The target is a putative endonuclease from Bacteroidota: MEEFVVYVLYSEKFYKTYTGFTSNILERFKSHNYFAKSGYTIKFRPWKVIQVEFFNKKKDAMKREKFLKMDKVDYSLNL

The starting design is an 84-residue minibinder: SPLGTLQRLQRRLARRLRTRRAKRALRRVERAVRRFGRGEITEREALDIQEELQKAVEAEGDPETAKVVQRVAAGLYPYIASVS

Here is the predicted structure of the unmutated complex.
Amino acid sequence: MEEFVVYVLYSEKFYKTYTGFTSNILERFKSHNYFAKSGYTIKFRPWKVIQVEFFNKKKDAMKREKFLKMDKVDYSLNL
Amino acid sequence: SPLGTLQRLQRRLARRLRTRRAKRALRRVERAVRRFGRGEITEREALDIQEELQKAVEAEGDPETAKVVQRVAAGLYPYIASVS
Repeated sequence: MEEFVVYVLYSEKFYKTYTGFTSNILERFKSHNYFAKSGYTIKFRPWKVIQVEFFNKKKDAMKREKFLKMDKVDYSLNL
Repeated sequence: SPLGTLQRLQRRLARRLRTRRAKRALRRVERAVRRFGRGEITEREALDIQEELQKAVEAEGDPETAKVVQRVAAGLYPYIASVS
């Protein structure tokens, strides 16, 4: 049974957050922070992972991701 | 503590590993965690060493062990933040 990870990235340099989910956090973080050639996250490198949550069902991970994108928390003061 | 949490996850993983490759890869990760904490290697180097552990675990073919290695990988991030 596959696990899903909902994650939050924070760019200290640019004060930006990014929320996503994945079944492979290691590969996904390396893509965001090092290897992807296009997309939102390349503009605000470097990133740190500041939050991870695990789910057994994809739909639960998707609901959590949507919630975190809509109800943002100010991570700059909590780091 | 972030290091304590990571070490507990690594011990949980160690109890599940079956192959020499995976056991060796875990020892390399344990050393990499200490070296990163001392400023001797980069984040990318530590993540690359963790990636070999993940591949070795995938080769064992046990989905429960694969879940544990993902939790170990996720545990690196709070530790990295605590040292940086």

The site combines a helical stretch of the target (I25, L26, F29, K30, Y34, F35) with strand residues (V5, V49, V52, F54) and the loops around E3 and N24. Binder helix 3 lies along the helical stretch, while binder helix 4 covers the strands and reaches the loops. All structures and binding effects described here, however plausible, are computed predictions and not measurements. Each mutant is made from and compared with the baseline, the best design so far.

The first mutant, P63->W/Q70->H, underperforms the starting design by a wide margin in silico. Binder P63 only grazes target M1, but Q70 rests against target V5 and I25 and hydrogen bonds to the backbone of N24 and I25. The mutant has no reliable placement. A rigid histidine ring may be unable to reproduce those bonds, though the bulky tryptophan could also be responsible.

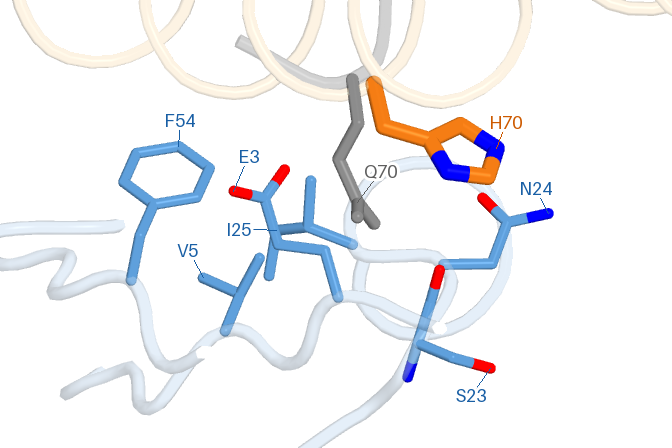
Q70->H near target V5, N24 and I25, with the old side chain in gray, the new one in orange and target residues in blue. Only one of the repeated predictions is pictured each time, with dashes for its possible hydrogen bonds; the description keeps to bonds found in a majority of the models.

With D48->L, predicted binding is much weaker. D48, on binder helix 3, forms a salt bridge with target K30, and with leucine there the complex is no longer modelled with confidence. Leucine has a similar shape but no charge, which suggests that the lysine needs an acidic partner.

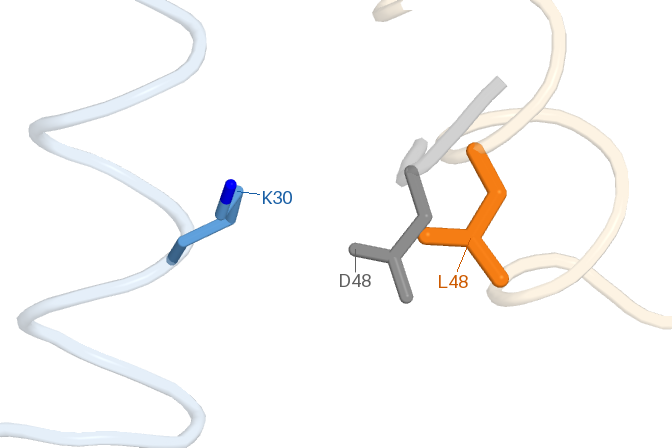
D48->L beside target K30.

E51->L/A73->F is predicted to weaken binding severely. Binder E51 lies against target L26 and pairs with K30, while A73 is at the edge of contact with target I25 and L26. No dependable arrangement emerges for the mutant. Losing the charge pair and crowding the target helix with a phenyl ring are both possible causes.

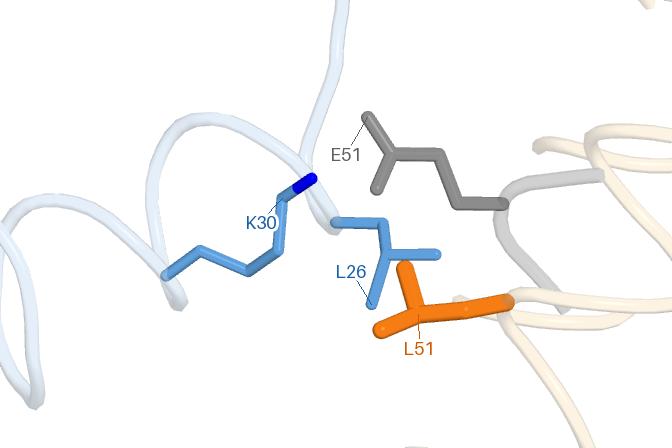
E51->L beside target L26 and K30.

The modelled interface deteriorates with A74->S. The alanine, on binder helix 4, sits against target V52 and F54, whereas serine keeps only the F54 contact. A hydroxyl is probably a poor match for this nonpolar strand surface, where it would give up water without gaining a hydrogen bond to the target.

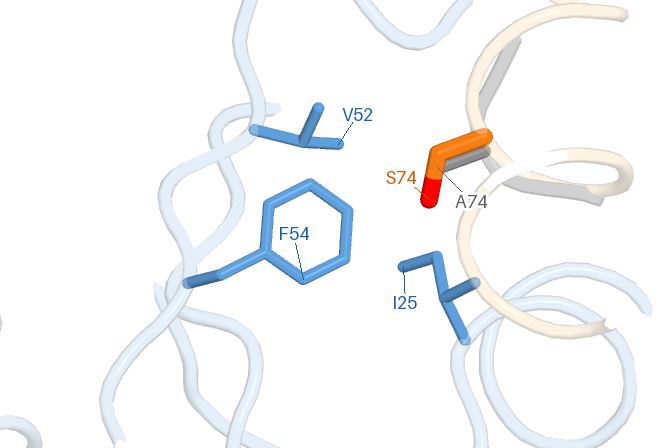
A74->S among target I25, V52 and F54.

Q54->R/P78->L outperforms the starting design in silico and becomes the baseline. Binder position 54 trades a hydrogen bond to target N24 for contact with L26. P78 has no steady partner, but leucine reaches a hydrophobic patch made of target V49, I50, L77 and L79. Elsewhere, binder E43 gains a hydrogen bond to target N33, and binder Y77 adds contact with target I25 and a hydrogen bond to the L26 backbone. Burying the patch is a plausible source of the gain, although this mutant does not separate the edits.

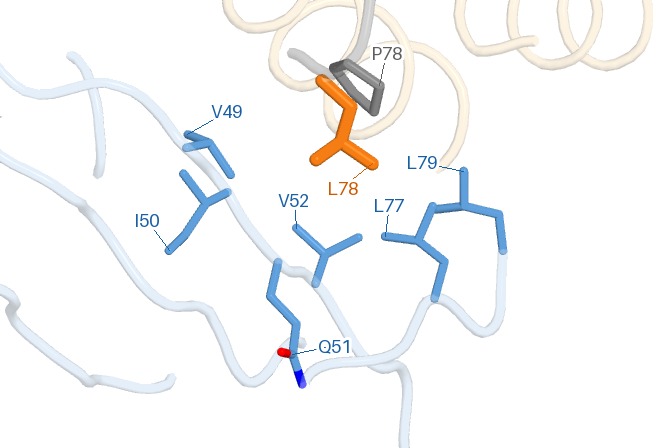
P78->L facing target V49, I50, L77 and L79.

E43->Q makes predicted binding far weaker. In the baseline, E43 on binder helix 3 hydrogen bonds to target N33 and Y34; with glutamine, the binder's position becomes uncertain. Glutamine is nearly the same size and can still form hydrogen bonds, so the negative charge seems to be what matters.

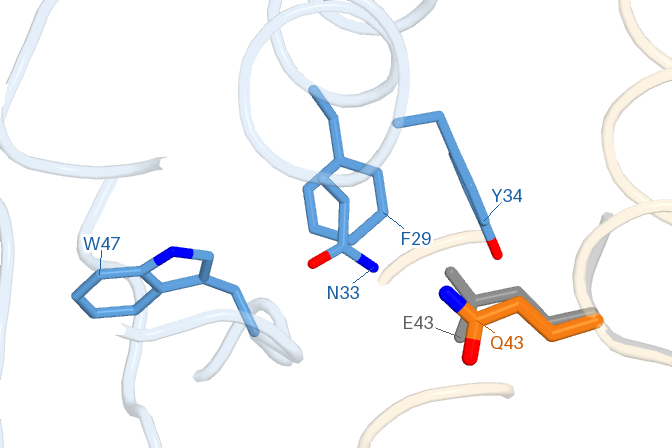
E43->Q overlaid on the baseline pose, near target F29, N33 and Y34.

The Y77->W mutant underperforms in silico. The binder's tyrosine touches target I25, L26, F29 and V49 and hydrogen bonds to the L26 backbone. Tryptophan reaches target L9 but loses L26 altogether. Binder E43 picks up target F29 while losing its bond to N33, binder R54 leaves target L26, and binder L78 leaves target I50. These scattered losses suggest that the larger ring shifts how both helices sit.

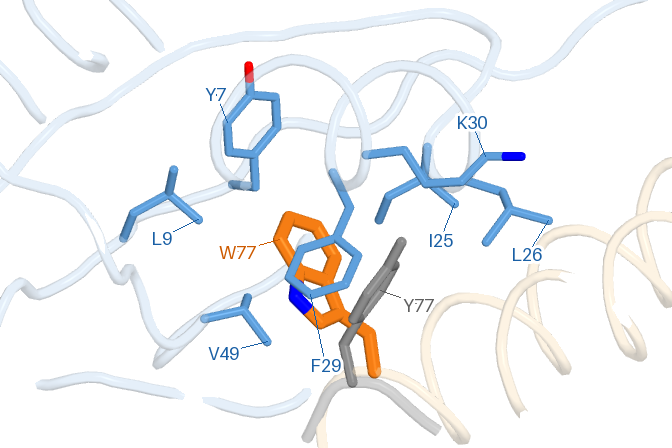
Y77->W among target L9, I25, L26, F29 and V49.

With R71->L/A74->F, the modelled interface deteriorates sharply. Binder R71 forms a salt bridge with target E3 and leans on F54, next to where A74 meets target V52 and F54. The mutant cannot be placed with confidence. It removes a charge pair and puts a large ring where a methyl group fits, and either could account for the result.

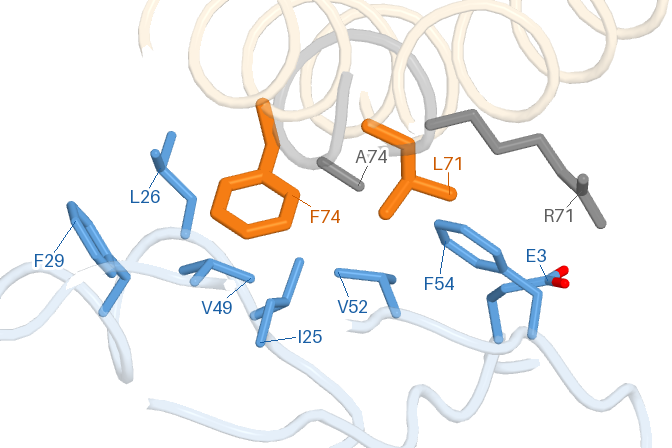
R71->L/A74->F near target E3, V52 and F54.

L78->V is predicted to weaken binding greatly. Binder L78 spans target V49, I50, L77 and L79, while valine only brushes V49, and the bond from binder E43 to target N33 also goes. Hydrophobicity alone appears insufficient: the side chain probably needs leucine's reach, and beta-branched valine is also less suited to a helix. This supports a role for L78 in the earlier gain.

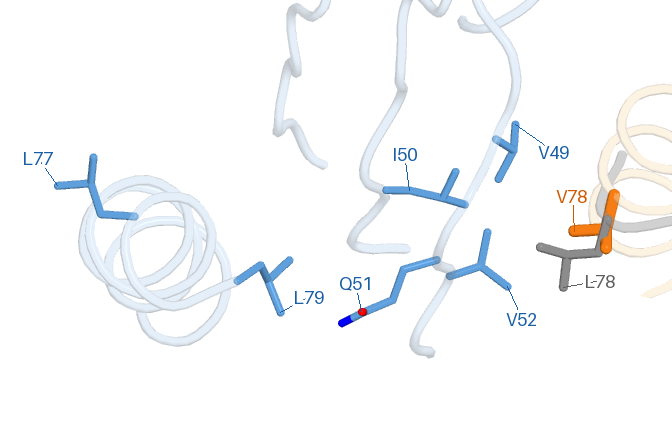
L78->V facing target V49, I50, L77 and L79.

Predicted binding is weaker for K67->V. The lysine on binder helix 4 lies against target E3. Valine keeps that contact and adds target M1, while binder E64 also meets M1 and binder Q70 gains a hydrogen bond to the E3 backbone. The added contacts do not explain the decline, though losing a positive charge near the target's acidic N-terminal segment may contribute.

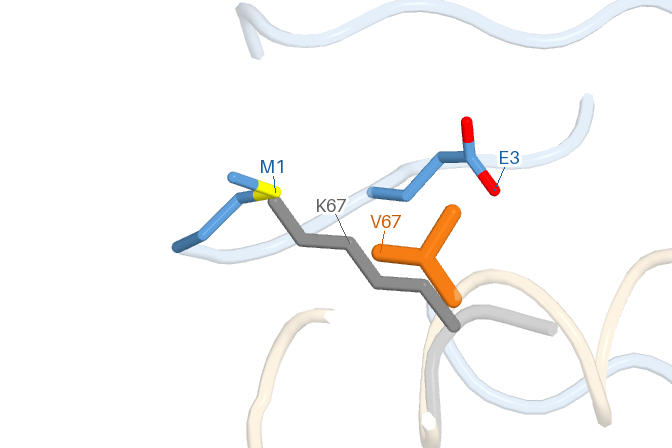
K67->V beside target M1 and E3.

E51->R/R54->K underperforms heavily in silico. Both of these helix 3 residues touch target L26 in the baseline, and the mutant has no trustworthy docked arrangement. Reversing the charge at binder position 51, close to target K30, is a likelier cause than exchanging one basic residue for another at 54, but neither edit is tested alone.

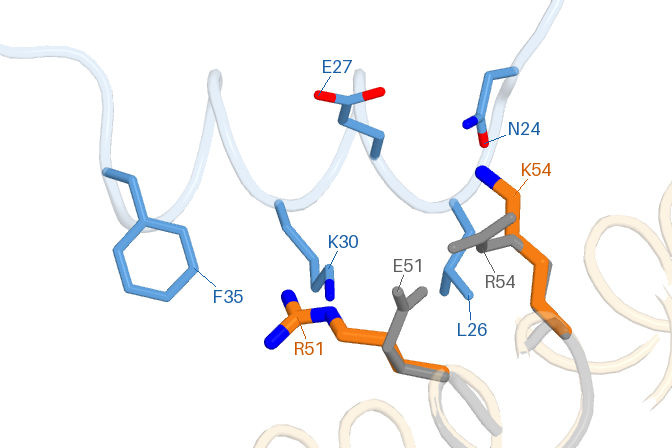
E51->R/R54->K overlaid on the baseline pose, near target L26, E27 and K30.

The modelled interface improves with Q70->N, and the edit is carried forward. Binder Q70 contacts target V5 and I25 and hydrogen bonds to the backbone of S23, N24 and I25. Asparagine keeps only the bonds to S23 and I25, and binder L78 loses touch with target L77. The contacts alone therefore do not explain the gain. A shorter amide may meet the target backbone with less strain or less loss of flexibility.

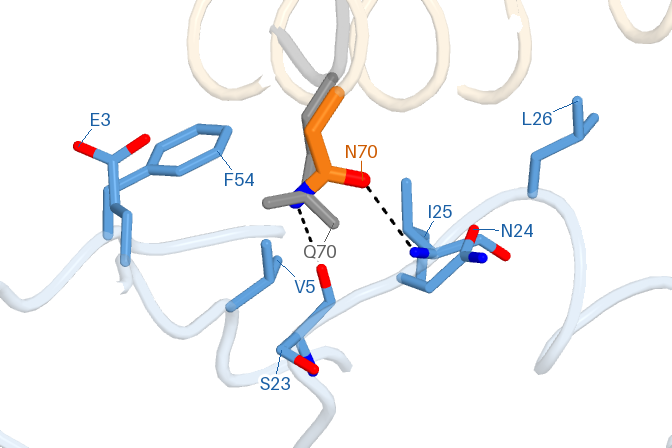
Q70->N near target V5, S23, N24 and I25.

For A81->V, predicted binding is much weaker. A81, near the end of binder helix 4, sits against target K48, and valine leaves the binding mode unresolved. The likely reading is that there is little room for a branched side chain, or that valine destabilizes this end of the helix.

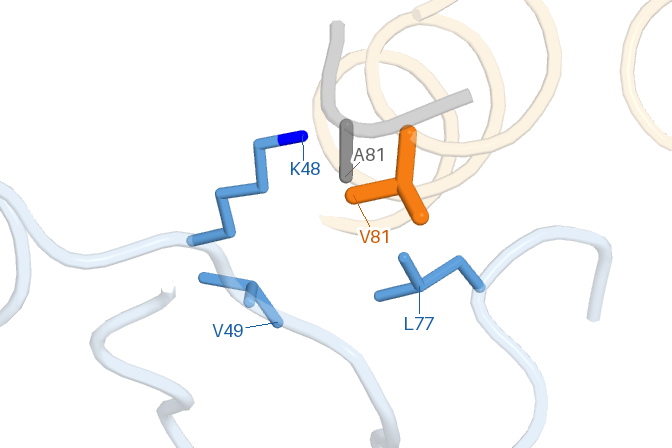
A81->V near target K48, V49 and L77.

E43->D/R71->L is predicted to weaken binding substantially. The shorter D43 loses the hydrogen bonds to target N33 and Y34 and finds no steady replacement. L71 touches target E2, E3 and F54 but cannot make arginine's salt bridge to E3. Binder L9 gains target F54 and binder A74 gains target I25, while on helix 3, L47 loses target L26 and F29 and E51 loses target L26. The pattern suggests a tilt that lifts helix 3, with neither edit singled out.

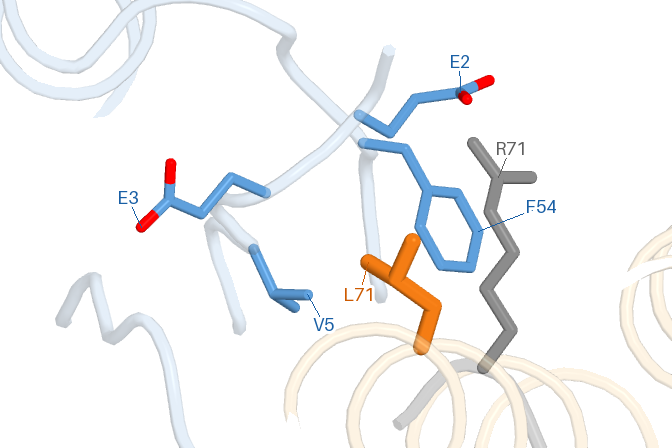
R71->L near target E2, E3 and F54.

With Y77->L, predicted binding is much stronger, and this mutant becomes the baseline. The binder's new leucine keeps target F29 and V49 but gives up I25 and L26, including the backbone hydrogen bond. On helix 3, E43 gains contact with target F29 and D48 regains the salt bridge to target K30 seen in the starting design, while E51 and R54 leave target L26. Given the tryptophan result, a smaller nonpolar residue here may let the helices settle more favorably.

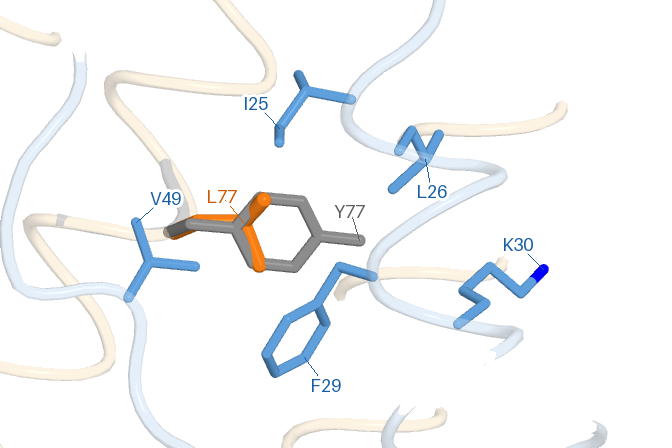
Y77->L among target I25, L26, F29 and V49.

R54->Q/Y79->F leaves predicted binding about the same and is not kept. Binder R54 now only skims target N24, whereas glutamine rests on L26. Binder position 79 has no steady target contact with either ring. Binder E51 gains a salt bridge to target K30, and binder A74 and L77 both reach target I25, without net benefit. Arginine at 54 thus looks dispensable in this background.

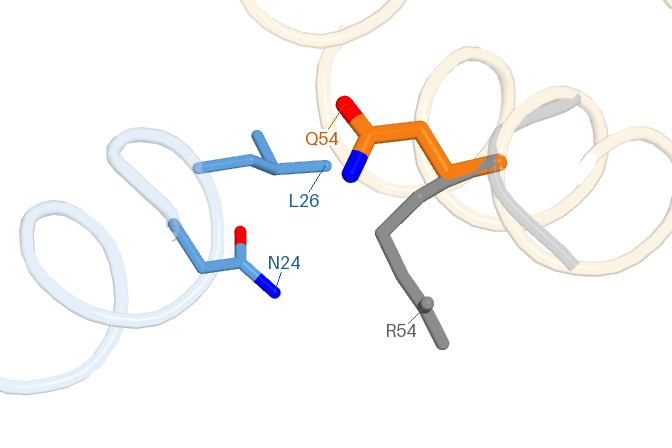
R54->Q beside target N24 and L26.

The R44->P mutant performs on a par with the baseline in silico, so R44 stays. The binder's arginine lies across target Y34 and F35, and proline retains only Y34. The F35 contact appears to add little, and proline is probably tolerated because it falls near the start of helix 3, where its missing backbone NH matters least.

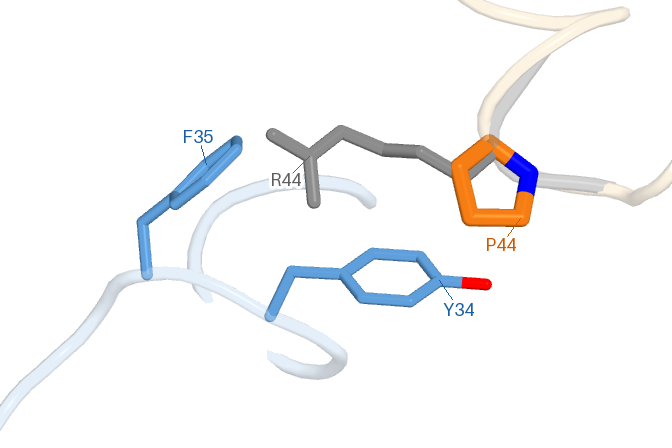
R44->P beside target Y34 and F35.

With R71->E/L78->Y, the modelled interface deteriorates drastically. Binder R71 pairs with target E3 and touches F54, and L78 covers target V49 and I50; the mutant has no convincing placement. Glutamate may repel E3, and tyrosine may be too large for the patch. Every mutant lacking R71 fares much worse, though each also carries a second edit.

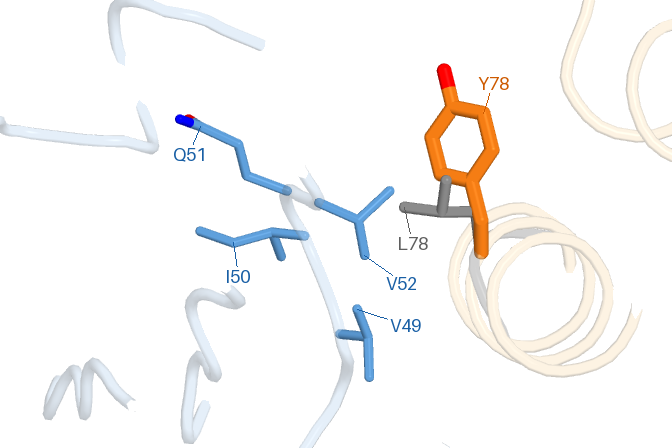
L78->Y overlaid on the baseline pose, near target V49, I50 and V52.

E43->D alone leaves predicted binding essentially unchanged and is not carried forward. Binder E43 contacts target F29 and Y34 and hydrogen bonds to N33 and Y34, while aspartate scarcely reaches Y34. The backbone of binder S84 also loses its hydrogen bond to target K48. Set beside E43->Q, this suggests that charge matters more than these particular bonds. It also points to R71->L as the costly half of E43->D/R71->L, although the baselines differ.

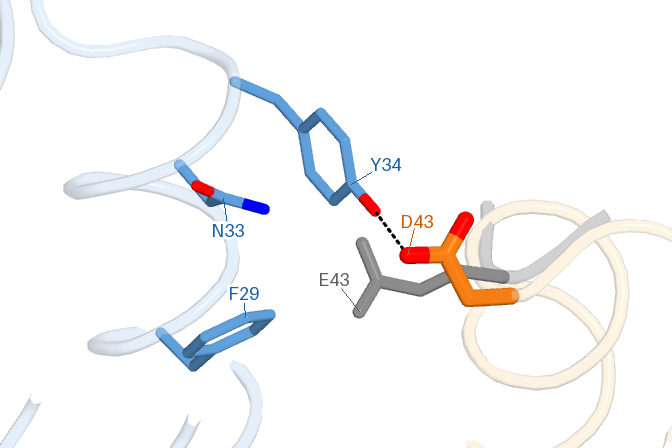
E43->D near target F29, N33 and Y34.

The best design overall is Q54->R/Q70->N/Y77->L/P78->L, which has a confidently modelled interface and far outperforms the starting design in silico: SPLGTLQRLQRRLARRLRTRRAKRALRRVERAVRRFGRGEITEREALDIQEELRKAVEAEGDPETAKVVNRVAAGLLLYIASVS

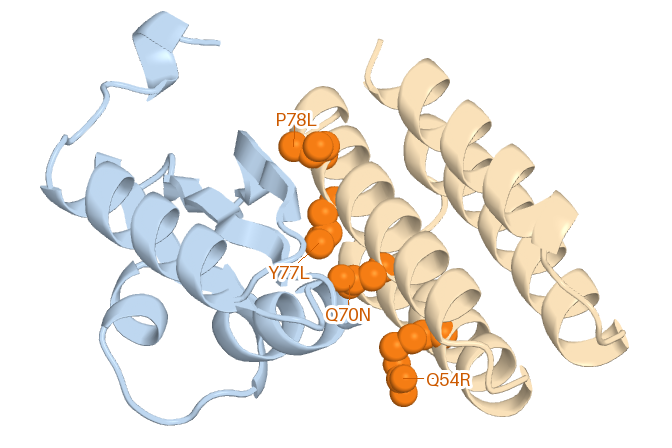
The final complex, with the target in pale blue, the binder in pale orange and the side chains that differ from the start as orange spheres.

Against this target, the predictions favor a binder helix 4 whose nonpolar side chains are closely matched in size to the surface. Leucine does best at 77, against target F29 and V49, and at 78, against target V49 and I50. Alanine suits 74, over target V52 and F54, and 81, beside target K48. Earlier in that helix, the predictions favor asparagine at 70 to bond with the backbone of target S23 and I25, lysine at 67 near target E3, and probably arginine at 71 to pair with it.

On binder helix 3, they favor acidic residues: glutamate or aspartate at 43 near target Y34, aspartate at 48 for target K30 and, less certainly, glutamate at 51. Binder L47 and Q50 also sit against target L26 but are untested, while 44 and 54 appear tolerant. The changes to avoid are neutralizing binder position 43 or 48, placing serine at 74 or tryptophan at 77, and using valine at 67, 78 or 81. Aromatic residues at 63, 70, 73, 74 and 78 are also suspect, though the evidence against them comes only from paired edits.